User: An aspartate ringed by the binder's positive side chains marks this site, on a helix of a response regulator from Hyphomicrobiales. The binder is a 76-residue minibinder.

Target: MTQSVPLLVVEDEALLLLDVQDGLEGAGYAVLGAASGREALALMDIHLDSIRALVTDIDIGSDSITGWDLAQRAREAKPHLPVIYMTGASADQWTSRGVPHSVLLHKPFASAQLITAVSQLLNSSTDIAAGPGTE

Starting binder: MSIIEVYSILLRELEEYGDENPEEFSDDQDERTRQVYRFFKELLKDYDGLSDDEIYQLARIGGRKLRRRLRRLAAQ

Predicted complex (target, then binder):
Amino acid sequence: MTQSVPLLVVEDEALLLLDVQDGLEGAGYAVLGAASGREALALMDIHLDSIRALVTDIDIGSDSITGWDLAQRAREAKPHLPVIYMTGASADQWTSRGVPHSVLLHKPFASAQLITAVSQLLNSSTDIAAGPGTE
Amino acid sequence: MSIIEVYSILLRELEEYGDENPEEFSDDQDERTRQVYRFFKELLKDYDGLSDDEIYQLARIGGRKLRRRLRRLAAQ
Repeated sequence: MTQSVPLLVVEDEALLLLDVQDGLEGAGYAVLGAASGREALALMDIHLDSIRALVTDIDIGSDSITGWDLAQRAREAKPHLPVIYMTGASADQWTSRGVPHSVLLHKPFASAQLITAVSQLLNSSTDIAAGPGTE
Repeated sequence: MSIIEVYSILLRELEEYGDENPEEFSDDQDERTRQVYRFFKELLKDYDGLSDDEIYQLARIGGRKLRRRLRRLAAQ
């Protein structure tokens, strides 16, 4: 039957990508990792129907594609796809640019914080939608 | 060869070695990280594209992955 449906994780710092991926895998999630916006788009073109959530850095410094762009593209195909943004900068743009019902995590964060955010969003998407601006 | 490819090779080499030599890796996370770090340093002795900090950070990640794998294999 269907194996566990993966999370897509996008992070251009290779060691952080591996660490995030390992933390989520250790919590029992299947993960597809992308180290660039272009790789993320390629994986979405192939796997978007099979992805449970998008976990993306906002500033993907290897090219012009941002986490904002990835989330918008994902939500065009799957309007309720859970989205978690990761940022090392201030959250100034998240209230205006973040997709509805997304979560923002500030780097550095503990693996437990990410795992909790994923679990809560996955449970929320199956029950009752939360409004923008919810913590 | 990209840095991501180097990391993938190192992690695969660790997995293969750990499968055949599980007793060489401690249950203690800190000691296991040092063991994996030394393993990576030996593999990288002719390669200078990674800093010691990068190697150590990869060793932390690799050590956690190896422990989970070895526990799964022992449970089969």

How do they meet?

Model: That aspartate is the target's Asp22, flanked by acidic Asp19 and Glu25, with a hydrophobic patch of Ala14, Leu15 and Leu18 nearby. The binder faces them with helices 1 and 3. Every structure and binding outcome here is computed, not measured. Each round is compared with the parent, the best design so far.

User: E54F replaces the binder's Glu54, which rests against target Leu15 from helix 3. Is predicted binding up, down or flat?

Model: Flat, so the parent stays. Phe54 also touches Leu15, while contacts along helix 1 shift. An aromatic ring here seems to add little.

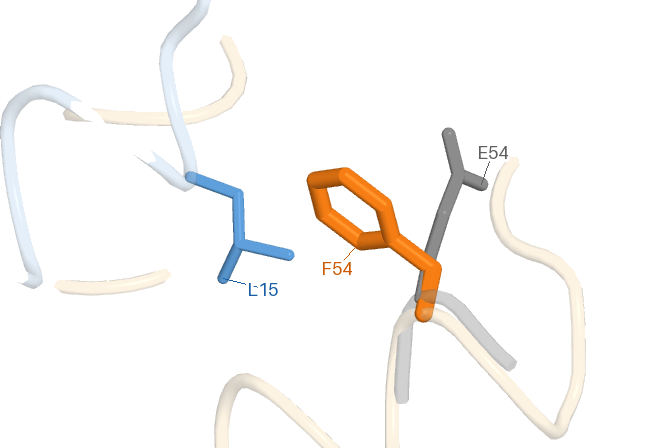
E54F beside target Leu15, with the old side chain gray, the new one orange and target residues blue. Only one of the repeated predictions is pictured each time, with dashes for its possible hydrogen bonds; some don't hold up in repeat predictions, and the text doesn't count them.

User: Binder Ile61, on helix 3, touches target Leu15, Leu18 and Asp19. What is the predicted consequence of I61T?

Model: Decline, and a large one. The variant has no reliable placement on the target. Smaller, polar threonine probably covers the leucines poorly.

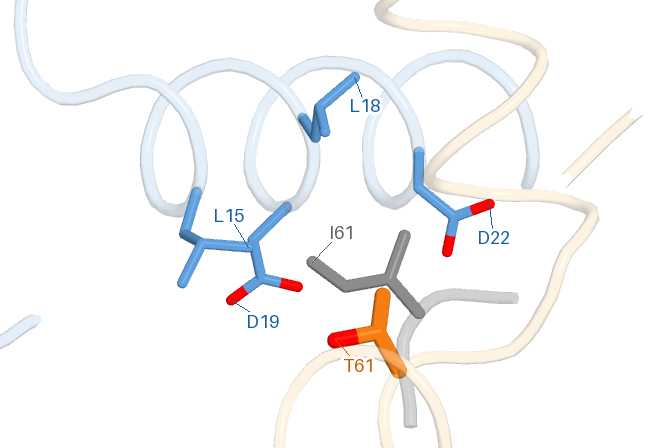
I61T overlaid on the parent's pose, with target Leu15, Leu18, Asp19 and Asp22.

User: I61F+R68K changes that isoleucine and binder Arg68, which pairs with target Asp22 and touches Gly26. Which way does modelled binding move?

Model: Sharply downward, with no dependable pose. The ring may fit badly, or lysine may pair less well, but the effects cannot be separated.

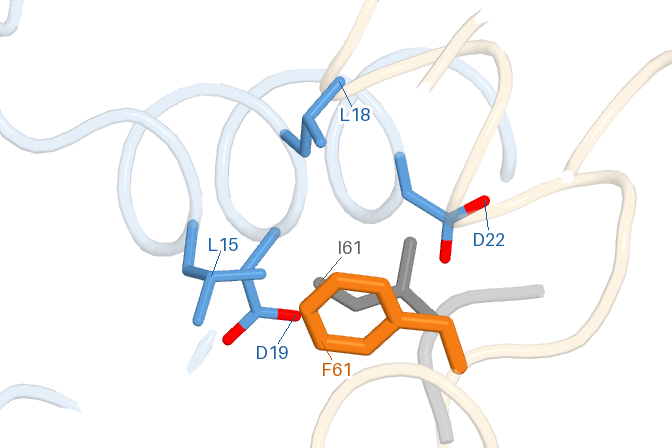
I61F overlaid on the parent's pose, near target Leu15, Leu18, Asp19 and Asp22.

User: Imagine the parent with only R64S+R68K. Both arginines on helix 3 form salt bridges with target Asp22, and Arg64 also reaches Asp19. How would affinity compare?

Model: It is predicted to be far lower, and the docking becomes uncertain. Serine cannot form salt bridges, a plausible cost, though R68K may contribute.

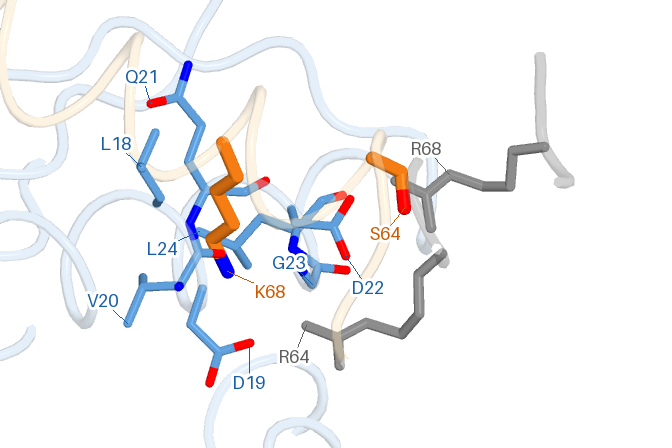
R64S+R68K laid onto the parent's pose, along the target stretch that includes Asp19 and Asp22.

User: Binder Tyr7, on helix 1, touches target Ala14, Leu15 and Leu18, while binder Leu58, on helix 3, touches Leu15. Tighter or looser after Y7I+L58V?

Model: Neither, really, by prediction, so neither mutation is kept. Ile7 meets Leu15 and Val58 meets Leu18. Smaller hydrophobic residues apparently still cover the patch adequately.

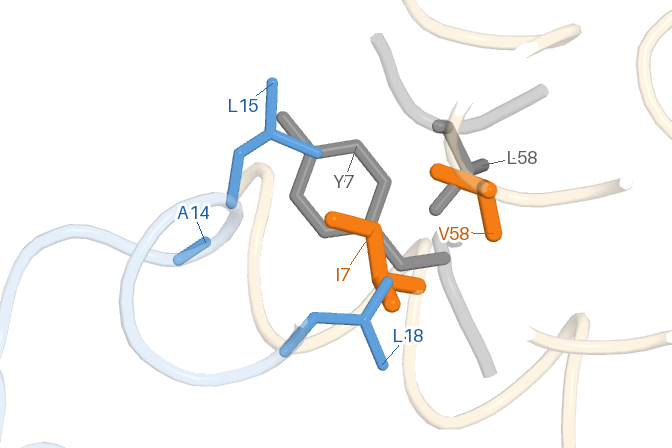
Y7I+L58V with target Ala14, Leu15 and Leu18.

User: L58Y alone replaces that binder leucine lying against target Leu15. Up, down or flat?

Model: Down, in the prediction, with no trustworthy pose to read contacts from. Tyrosine may be too bulky or polar for this spot.

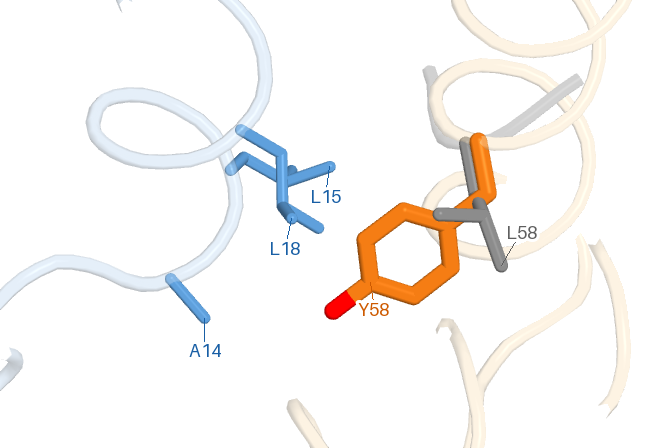
L58Y near target Ala14, Leu15 and Leu18.

User: I61K puts lysine where the binder's isoleucine meets target Leu15, Leu18 and Asp19. What word describes the expected effect on binding?

Model: Decline. No convincing complex emerges. Although acidic residues lie nearby, a charged side chain is probably a poor substitute against the leucines.

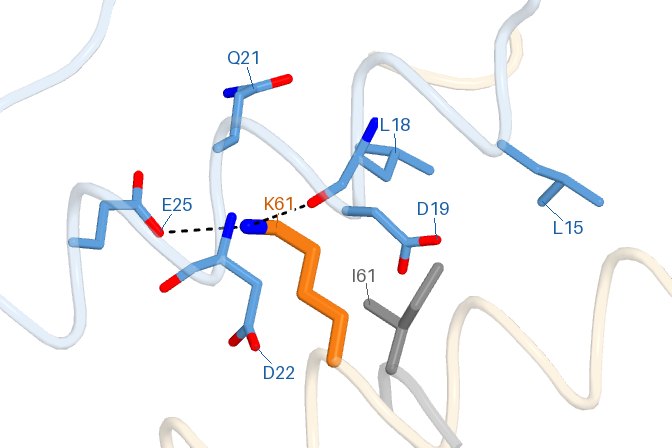
I61K with target residues including Leu15, Leu18, Asp19 and Asp22.

User: Binder Gln57, on helix 3, leans on target Leu15. Which direction does binding take with Q57V?

Model: Steeply upward in the prediction, making this the parent. Val57 keeps the Leu15 contact, and binder Ile4 gains target Leu18. Binder Tyr7 leaves Ala14 and Leu15, and binder Lys65 stops pressing against Asp22. Valine may suit the neighbouring leucine, or the shifted packing may be what helps.

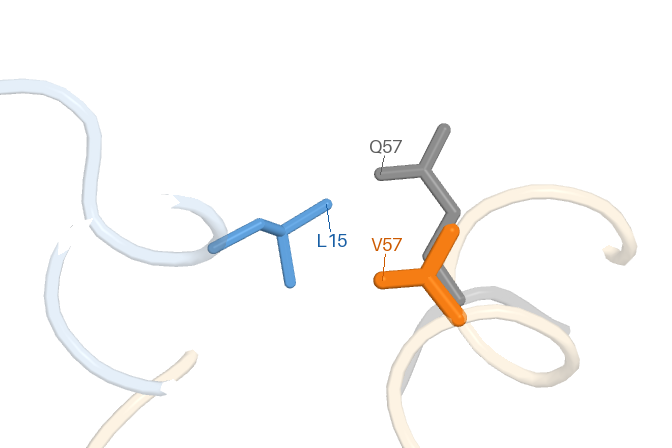
Q57V beside target Leu15.

User: Suppose this parent takes E16D+V57Q. Binder Glu16, on helix 1, has no lasting target contact, and Val57 touches target Leu15. How would affinity compare?

Model: Predicted affinity is higher, and both mutations carry forward. Asp16 makes no stable contact, and the restored Gln57 touches Leu15. That leucine gains binder Ile3 and loses binder Glu54. The design now differs from the start only by E16D, so valine is not required, and the contacts do not explain why Asp16 helps.

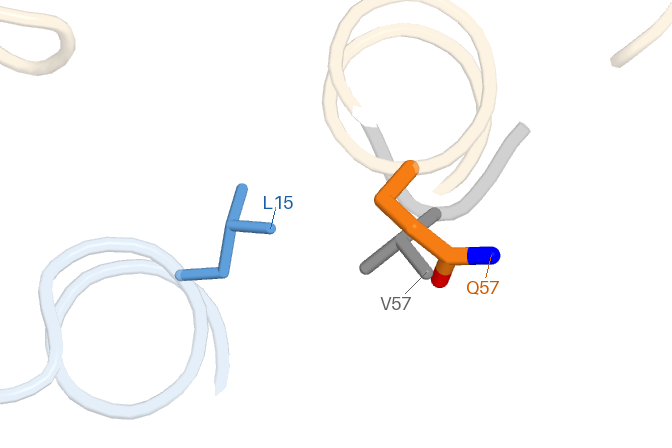
V57Q beside target Leu15.

User: On this parent's helix 3, Arg60 forms a salt bridge with target Asp19, and Lys65 with target Glu25. Tighter or looser after R60K+K65R?

Model: Much looser, as modelled, and without a settled pose. Both charges are preserved, so side-chain shape probably matters at one or both positions.

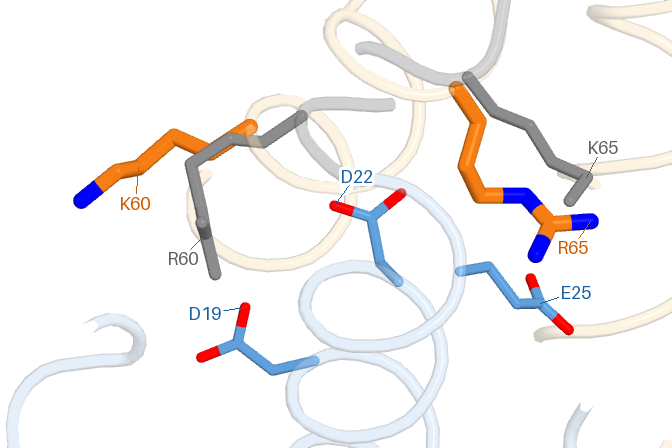
R60K+K65R with target Asp19, Asp22 and Glu25.

User: I3M+L58M changes binder Ile3 on helix 1 and Leu58 on helix 3, both against target Leu15. Does computed binding go up, go down or stay flat?

Model: Far down, with no credible docking. Flexible methionines may hold Leu15 less snugly than branched side chains, but neither mutation can be blamed individually.

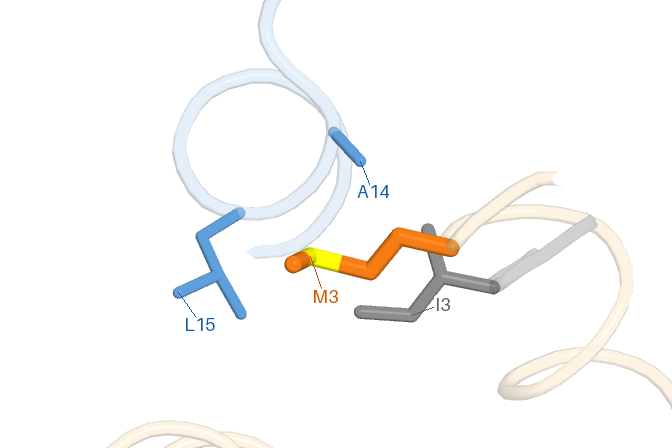
I3M near target Ala14 and Leu15.

User: Binder Leu11, on helix 1, began against target Leu18 but has no persistent contact in the parent. A verdict on the predicted effect of L11I?

Model: Improvement, and this becomes the parent. Ile11 has no persistent target contact either, so the interface offers no explanation. It might adjust how the binder's helices sit together.

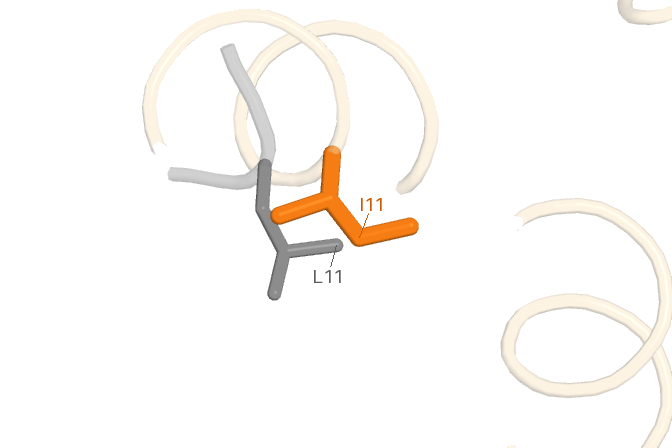
L11I, with no target residue close enough to draw.

User: On helix 1, binder Ile4 touches target Ala14 and Leu18, and Tyr7 touches Leu18. Where does binding move with I4T+Y7F?

Model: Downward, by prediction, so the parent stands. Both new residues reach Leu18, but Thr4 lacks the Ala14 contact. Binder Lys65 gains packing and a salt bridge with Asp22. Reduced hydrophobic cover may outweigh that gain, though losing the tyrosine hydroxyl could also matter.

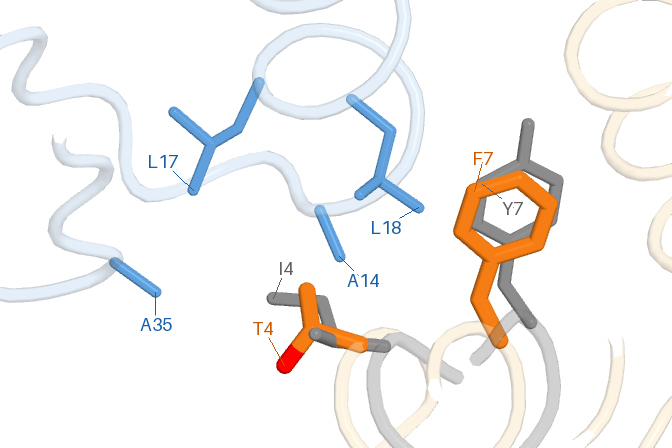
I4T+Y7F with target Ala14, Leu17, Leu18 and Ala35.

User: Picture the parent with just K65R, replacing the lysine paired with target Glu25. How would affinity compare?

Model: Expected affinity is much lower. Arg65 lies against Asp22, and the Glu25 salt bridge is gone. Lysine's geometry seems to suit that pairing. This mutation could also account for the drop with R60K+K65R, leaving the effect of R60K unknown.

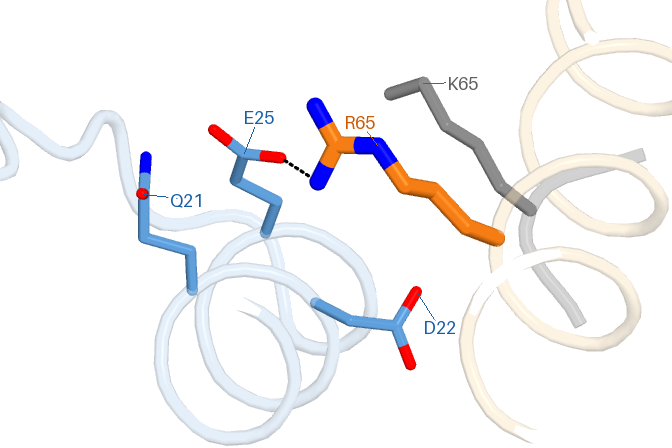
K65R with target Gln21, Asp22 and Glu25.

User: K65L puts leucine in place of that same partner of target Glu25. Tighter or looser?

Model: Far looser in the prediction, with the binder's placement unresolved. Leucine cannot pair with glutamate, which again suggests that this salt bridge matters.

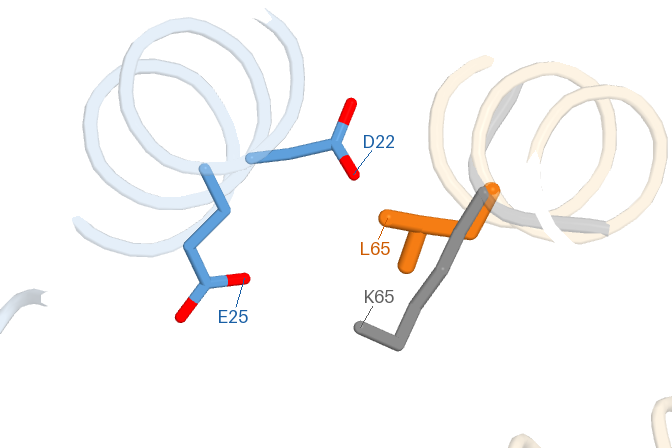
K65L overlaid on the parent's pose, with target Asp22 and Glu25.

User: Binder Ile61 now touches target Leu18, Asp19 and Asp22. With I61H, is predicted binding up, down or flat?

Model: Down by a wide margin, with no reliable pose. Like the other replacements here, histidine probably lacks isoleucine's combination of compact shape and hydrophobic surface.

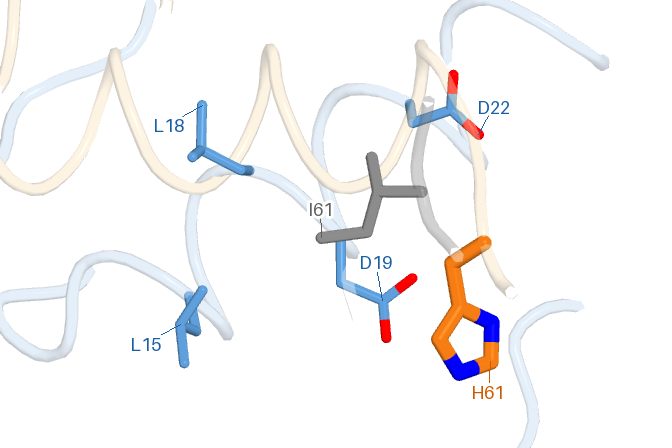
I61H laid onto the parent's pose, with target Leu15, Leu18, Asp19 and Asp22.

User: Which design is best overall, and what does this target want?

Model: The best carries L11I+E16D and is predicted to bind far better than the start, with a confidently modelled interface. Neither changed residue steadily touches the target.

Final binder: MSIIEVYSILIRELEDYGDENPEEFSDDQDERTRQVYRFFKELLKDYDGLSDDEIYQLARIGGRKLRRRLRRLAAQ

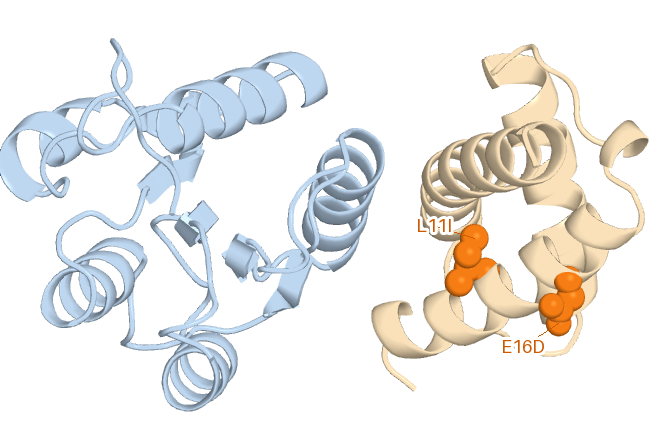
The final complex, with the target pale blue, the binder pale orange and the L11I+E16D side chains as orange spheres.

The predictions favor hydrophobic cover for the target's leucines alongside positive partners for its acids. Binder Ile3, Gln57 and Leu58 surround Leu15, while Ile4, Tyr7 and Ile61 cover Leu18. Position 61, where the hydrophobic and acidic patches meet, does best with isoleucine. Position 57 accepts glutamine or valine, and E54F and Y7I+L58V are tolerated.

On the acidic side, the favored binder sets Arg60 and Arg64 against Asp19, Arg64 and Arg68 against Asp22, and Lys65 against Glu25.

The predictions argue against threonine, lysine or histidine at binder position 61, tyrosine at 58, and arginine or leucine at 65. They also suggest caution in replacing Ile3, Ile4 or the interface arginines, though that evidence comes only from paired mutations. Keeping a side chain's charge does not ensure that its modelled salt bridge survives.